Interviewer: What surface of the target does this nanobody cover?

Designer: The target is a bacterial anti-sigma factor antagonist. The binder covers a largely hydrophobic patch formed by helices and neighboring loops, with charged residues around the rim.

Interviewer: The target sequence is: MQNKNEVTLKKQGSVVIFNIQGDITSFSEPFLNQAYKEANDQGTEKILLNLEEGAYINSGGIAVLIQILAQTKKNNQQISITGLSEHFKKIFNMVGITKFADIHNDVESAIAVMSK

The starting binder is: QVQLVETGGGSVQAGDSLTLSCAASERTSSIGIVGWYRQVPGKEREPVAALIPEYGITNYADSVEGRFTISRDNAKNTMYLRMSSLKPEDTAVYYCAALVQLGPYDNEIYWGQGTQVTVSS

Modelled complex:
């Protein structure tokens, strides 16, 4: 179980990329919330969550991600996700994340779609 | 190993209500997410409803929102799907599913056997 995440923000065109390292659990909440606040304060309209390949995600981490999705809806922000294994794609589909966030195989394909 | 057993399926008329139940055999404290899927012959399973019990978070497919309610009875280790205002389009085999925490860094999706719901015009 990992108690901390490293989240770095990178702007690529109109998209702000959250490079998220580490497992995603309920302990991720302060780090992900801080990153979202920074992006939102800059007037960001397009967010890409770039998850570390092989990172573990539990139900608490999924709850944190859902809370962020709710904030993006309130602020009319587009959000996409990359870095998910096939296992976690199935889990995200189960909980309905995929109807609110697009899933892409890599950052470049995500940016290409989001920049249109 | 968790076994999920659905009950409550059957044939009803359009506009009727029906409640599906899903009982887990063991290790209920390790279940992090529960949900319902459905499958129409010739199509892939599609999500219907999900619940993250610890956080009270629910999600519904657009086609069922406002008509279906997912809930859990913690004391009985049972999940429910209450379906109201049923339509012929809701005819499908309904599966319950659970994400089970097998260890601190290991989880797996378990599926029930399915229960048929048939809604006549």
């Amino acid at each position: 179980m990992q108690n901390k995440n490293e989240v770095t923000l990178k702007k690529q065109g109109s998209v702000v990329i959250f490079n998220i390292q580490g497992d995603i659990t309920s302990f991720s909440e302060p780090f992900l919330n801080q990153a979202y606040k920074e992006a939102n304060d800059q007037g960001t309209e397009k967010i890409l969550l770039n998850l570390e390949e092989g990172a573990y995600i539990n139900s608490g981490g999924i709850a944190v991600l859902i809370q962020i999705l709710a904030q993006t809806k309130k602020n009319n922000q587009q959000i996409s996700i990359t870095g998910l294994s096939e296992h976690f794609k199935k889990i995200f589909n189960m909980v309905g994340i995929t109807k609110f966030a697009d899933i892409h195989n890599d950052v470049e394909s995500a940016i290409a779609v989001m920049s249109k | 190993q968790v076994q999920l057993v659905e009950t409550g399926g059957g044939s009803v008329q359009a506009g009727d209500s029906l409640t599906l139940s899903c009982a887990a055999s063991e290790r209920t404290s390790s279940i992090g997410i529960v949900g319902w899927y459905r499958q129409v012959p010739g199509k892939e399973r599609e999500p219907v409803a999900a619940l993250i019990p610890e956080y009270g978070i629910t999600n519904y497919a657009d086609s069922v929102e406002g008509r279906f309610t997912i809930s859990r009875d913690n004391a009985k280790n049972t999940m429910y799907l209450r379906m109201s205002s049923l339509k012929p389009e809701d005819t499908a085999v309904y599966y319950c599913a659970a994400l089970v925490q097998l260890g601190p860094y290991d989880n797996e999706i378990y599926w029930g056997q399915g229960t048929q719901v048939t809604v006549s015009s």

How should we read the results?

Designer: All structures and binding effects here are computed predictions, not experimental findings. Numbering runs sequentially along each chain, without an antibody scheme. Each variant makes replacements in the best binder so far, the reference, and is compared with it.

Interviewer: In binder CDR3, Q101 hydrogen-bonds to target Y56, and Y105 rests against target D23 and Y56. Would skipping Q101L with Y105L mean missing a better binder?

Designer: No, predicted binding declines. L101 only grazes target Y56, and L105 finds no lasting contact. Leucine probably cannot replace the polar and aromatic interactions with this loop. The start remains the reference.

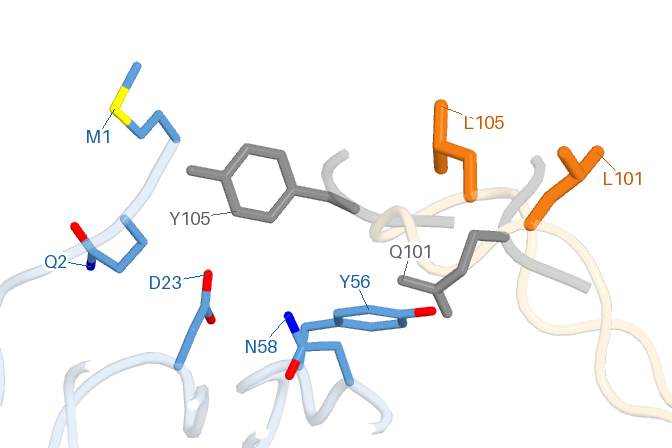
Q101L and Y105L near target D23, Y56 and N58, with old side chains gray, new ones orange and target residues blue. These views use one predicted model apiece and draw its polar contacts as dashes; some don't hold up in repeat predictions, and the text doesn't count them.

Interviewer: Binder Y55, in CDR2, lies against target G60 and A63. Give me a call on Y55S with Y105L: keep, cut, or indifferent?

Designer: Cut; predicted binding worsens sharply, and no reliable bound arrangement emerges. Serine may be too small to cover that helix, though its effect isn't isolated.

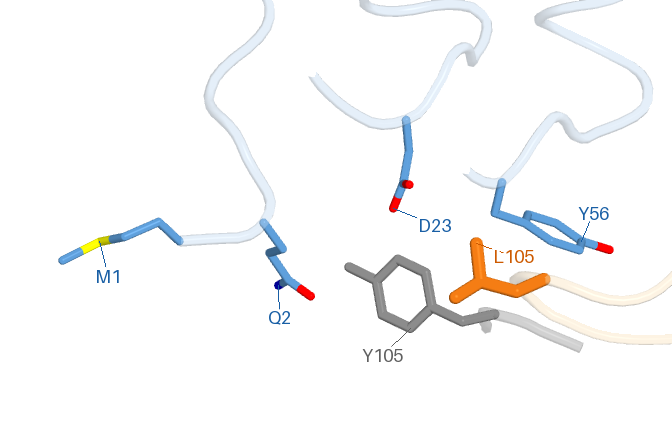
Y105L beside target D23 and Y56.

Interviewer: Binder A50, in CDR2, touches target V95, while N107, in CDR3, hydrogen-bonds to target Y56, H87 and the I57 backbone. Should A50I with N107V be avoided?

Designer: Yes, modelled binding drops. I50 hardly meets target V95. V107 touches target N58 and bonds to Y56 through its backbone, but its side chain cannot hydrogen-bond, which likely contributes to the loss.

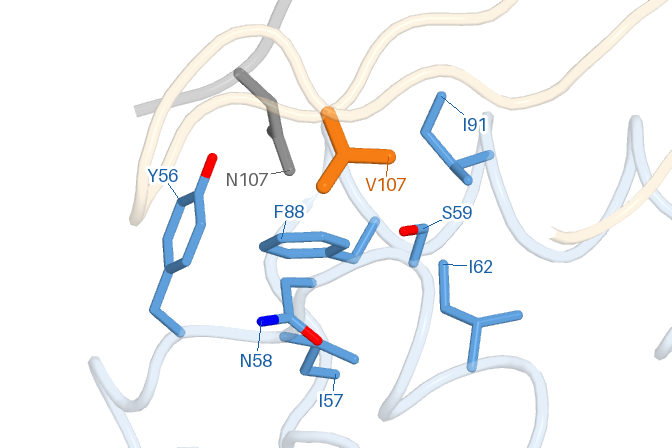
N107V among target Y56, I57, N58 and F88.

Interviewer: Y105K and N107H replace two binder residues that contact target Y56. Your verdict: tighter, looser, or the same?

Designer: Looser, by prediction. K105 forms a salt bridge with target D23, and H107 bonds to target Y56 and H87 while reaching F88 and I91. These plausible contacts don't readily explain the decline, although the bond to the target I57 backbone disappears and binder I109 leaves target K90.

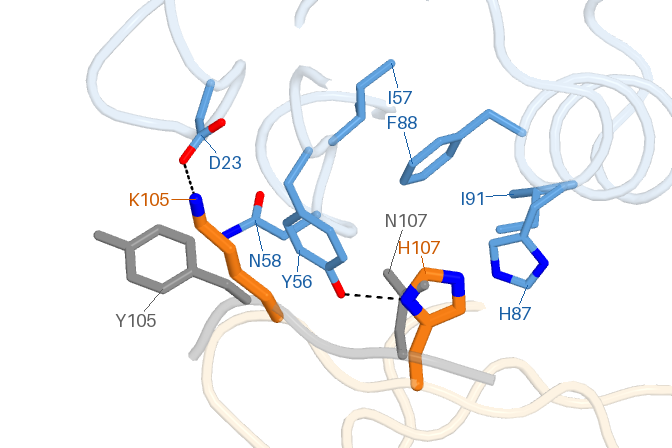
Y105K and N107H with target D23, Y56, H87 and F88.

Interviewer: Binder G32, in CDR1, brushes target S59, and A98, in CDR3, brushes target M94. Is binding better with G32I and A98M?

Designer: No, it is predicted to be far worse, with no dependable placement of the binder. Larger side chains may crowd these sites or distort the loops.

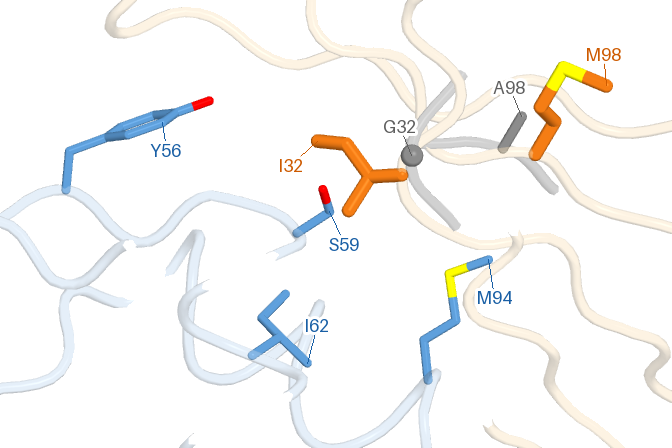
G32I and A98M with target S59, I62 and M94.

Interviewer: Binder L99, in CDR3, sits against target I91. Does binding get worse or better with L99M plus Y105A, which removes the ring beside target Y56?

Designer: Most likely neither, according to the predictions, so the reference stays. M99 still covers target I91, while A105 makes no stable contact. The binder's tyrosine seems dispensable here, unless methionine or new CDR2 contacts with target M94 and V95 compensate.

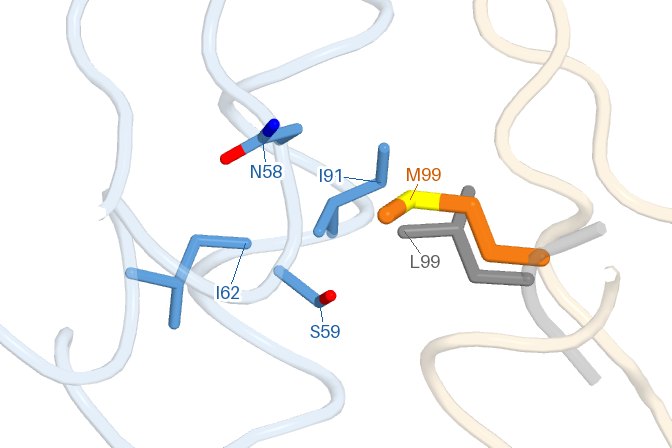
L99M near target S59, I62 and I91.

Interviewer: Binder I33, in CDR1, nestles among target S59, I62, M94 and V95, while G103, in CDR3, skims target Y56. If I drop I33P with G103D, do I miss a better binder?

Designer: No, expected binding falls steeply, and no convincing complex forms. Proline may disrupt a central hydrophobic contact, or aspartate may restrict the CDR3 turn.

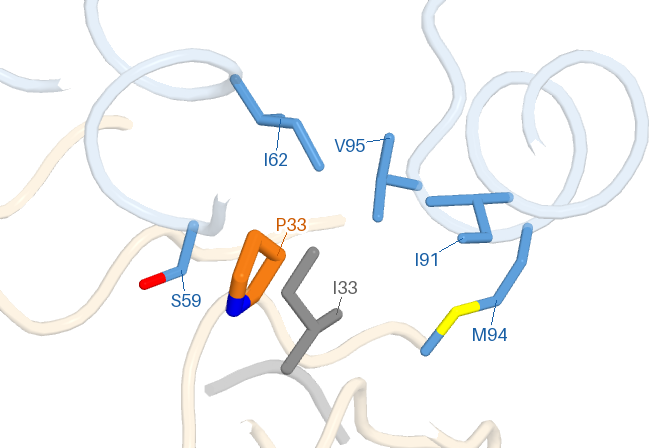
I33P among target S59, I62, M94 and V95.

Interviewer: L99E with Y105L alters the binder residues resting on target I91 and on target D23 and Y56. Keep, cut, or indifferent?

Designer: Cut; computed binding worsens. E99 lies against target I91 and M94, and L105 scarcely reaches target Y56. Putting a charge against hydrophobic side chains is probably costly, and binder N107 also loses its bond to the target I57 backbone.

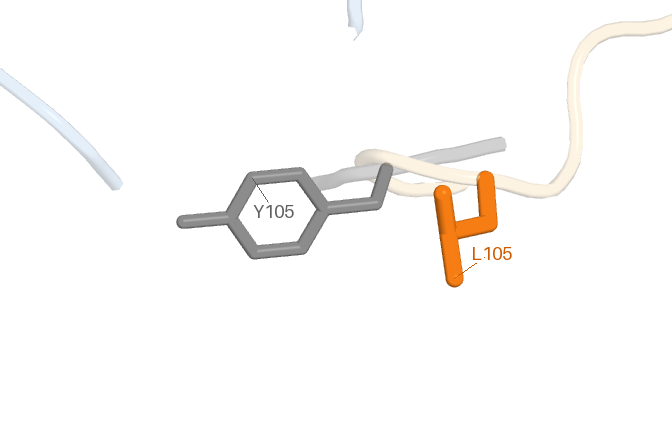
Y105L, with the old binder laid onto the new pose.

Interviewer: Binder Y55 covers target G60 and A63, and I109, in CDR3, leans on target K90 and I91. Should Y55V with I109T be avoided?

Designer: Yes, predicted binding drops greatly, leaving the binder's position uncertain. Both replacements reduce nonpolar surface, which may loosen separate parts of the interface at once.

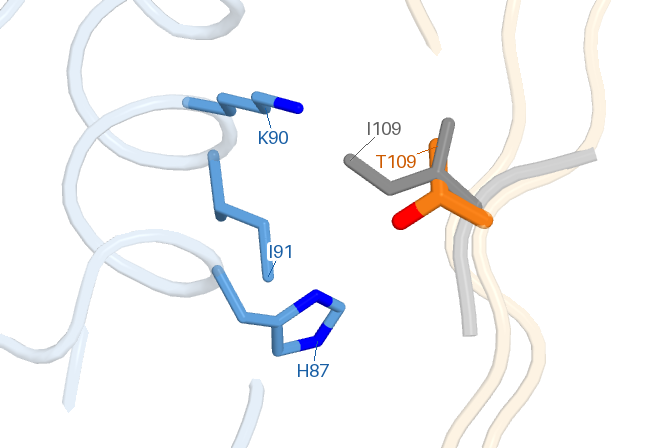
I109T beside target H87, K90 and I91.

Interviewer: In CDR3, binder P104 just grazes target Y56, while Y105 contacts target D23 and Y56. What's the verdict on P104R with Y105S: tighter, looser, or the same?

Designer: Tighter in the prediction, and this becomes the reference. R104 forms a salt bridge with target D23 and lies against Y56, while S105 has no steady partner. Binder Q101 gains bonds to the target backbone at I57 and S59. Arginine plausibly suits an acid beside an aromatic ring, though the two replacements share the credit.

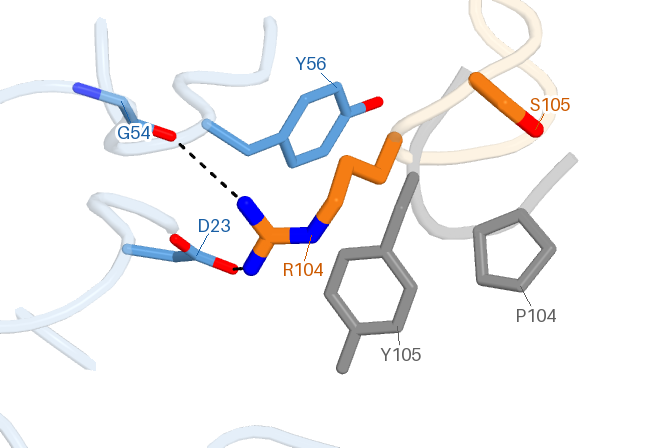
P104R and Y105S near target D23, G54 and Y56, with the old binder laid onto the new pose.

Interviewer: In this reference, binder G32 lightly touches target S59, and N59, in CDR2, rests on target V95. Does the binder do better with G32V and N59A?

Designer: No, modelled binding is much worse, with no trustworthy pose to inspect. Losing glycine may again disturb CDR1, but shortening binder N59 could also matter.

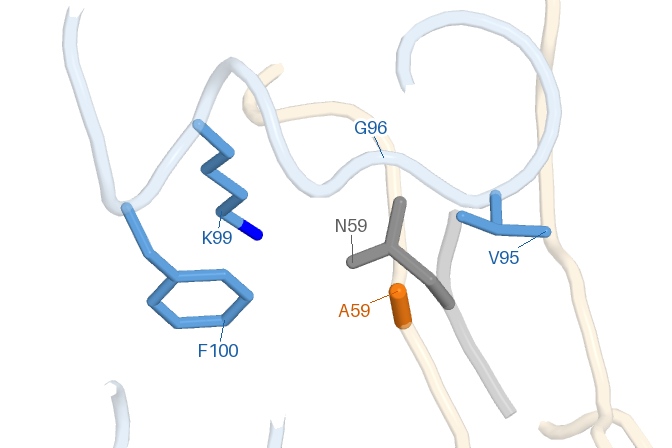
N59A near target V95, G96, K99 and F100.

Interviewer: G32Y and L99M change the binder residues beside target S59 and I91, respectively. Does binding get worse or better?

Designer: Far worse, the predictions suggest. Y32 presses against target S59, M99 shifts to target M94, and binder I33 loses contact with that methionine. Since L99M appears in an earlier neutral variant, suspicion falls on the bulk at binder position 32, without proof.

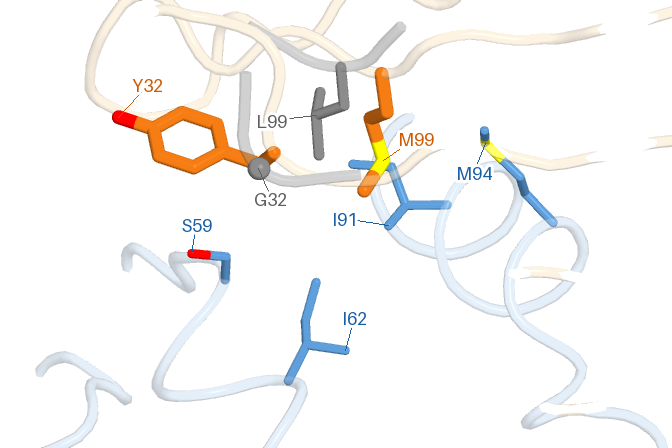
G32Y and L99M with target S59, I62, I91 and M94.

Interviewer: Binder Y55 still covers target G60 and A63, and N107 touches target Y56 and bonds to H87. Would leaving out Y55K with N107P cost us a better binder?

Designer: No, expected binding declines. K55 trades its old contacts for a salt bridge to target E29 and a hydrogen bond to Q67. P107 meets target F88 and keeps a backbone bond to H87, but has no side-chain bond. The gains apparently don't repay the losses.

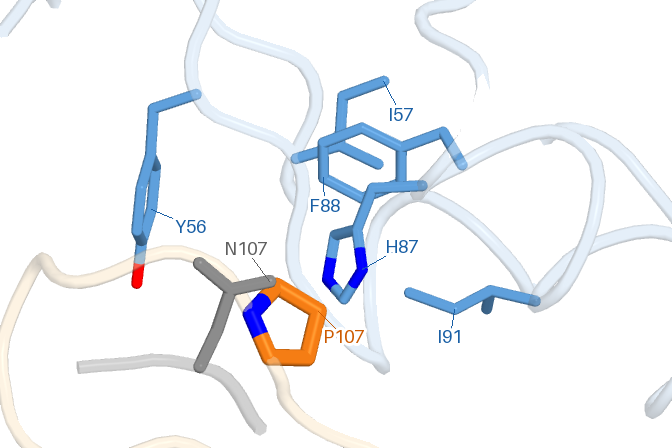
N107P among target Y56, H87 and F88.

Interviewer: Binder R104 pairs with target D23, and N107 bonds to target H87. Your call on R104P with N107D: keep, cut, or indifferent?

Designer: Cut; computed binding weakens. P104 only skims target Y56, though D107 bonds to target Y56 and H87. The missing salt bridge is a likely cause, along with binder Q101's lost bonds to the target backbone.

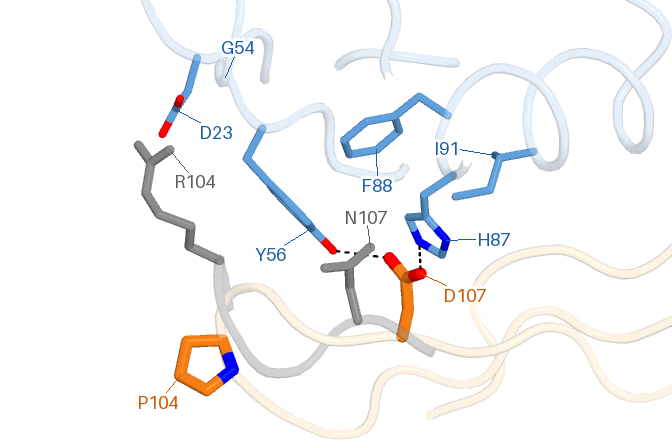
R104P and N107D with target D23, Y56 and H87.

Interviewer: In CDR3, binder G103 brushes target Y56, and D106 has no consistent target contact. Should G103S with D106S be avoided?

Designer: No, the pair boosts predicted binding and joins the reference. Both serines merely graze target Y56, so their contacts don't explain it. Binder Y37 regains its bond to the target M94 backbone, and Q101 switches back to target Y56. Removing a negative charge from the loop that approaches target D23 might help.

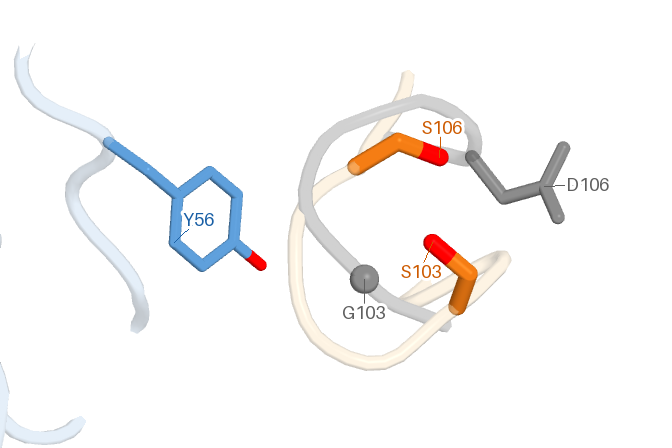
G103S and D106S beside target Y56.

Interviewer: Binder I52, in CDR2, sits loosely by target S59, I62, A63 and I66, and S105 now rests on target Y56. With I52L and S105R, is binding tighter, looser, or the same?

Designer: Tighter, as modelled, and both carry forward. L52 settles against target I62 and A63. R105 forms a salt bridge with target D23, bonds to the G54 backbone and lies along Y56. Leucine's branching may fit the helix better, while arginine offers charge and hydrogen bonding together; neither is isolated.

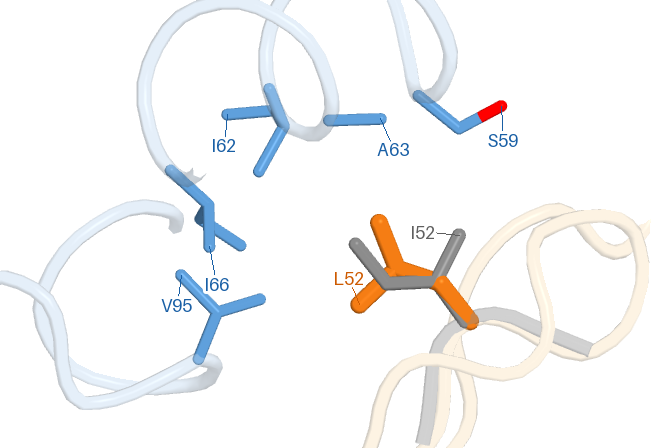
I52L near target S59, I62, A63 and I66.

Interviewer: Which design is best overall?

Designer: The one carrying I52L, G103S, P104R, Y105R and D106S. It is predicted to bind far better than the start, with a confidently modelled interface. Its sequence is: QVQLVETGGGSVQAGDSLTLSCAASERTSSIGIVGWYRQVPGKEREPVAALLPEYGITNYADSVEGRFTISRDNAKNTMYLRMSSLKPEDTAVYYCAALVQLSRRSNEIYWGQGTQVTVSS

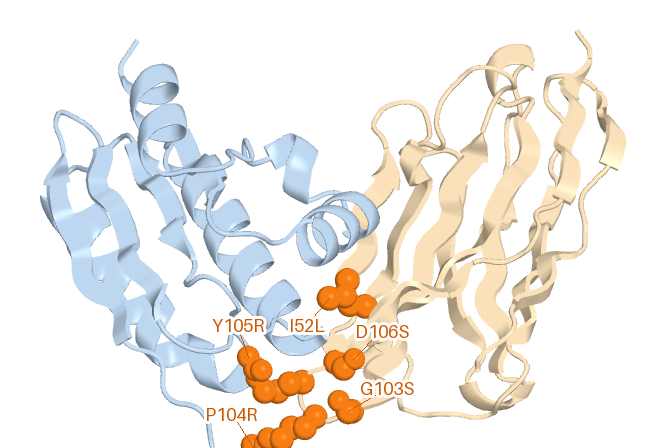
The final complex, with the target pale blue, the binder pale orange and side chains that differ from the start as orange spheres.

Interviewer: What does this target want from a binder?

Designer: The predictions favor hydrophobic cover for its helices. Binder I33, A50, L99 and I109 meet target I91, M94 and V95, while binder L52, Y55 and I57 cover the stretch from target G60 to I66. Around them, binder Y37 and N59 bond to the target backbone, and binder D62 pairs with target K99.

They also favor a CDR3 arginine beside target D23 and Y56. Binder R105 fills that role in the final design, taking over from R104. Asparagine is preferred at binder position 107, where it links target Y56, I57 and H87; every variant replacing it fares worse.

They disfavor bulk at binder G32, proline at I33, charge at L99 and loss of the Y55 ring. Because the replacements come in pairs, these individual preferences remain inferences, and a new salt bridge does not guarantee better predicted binding.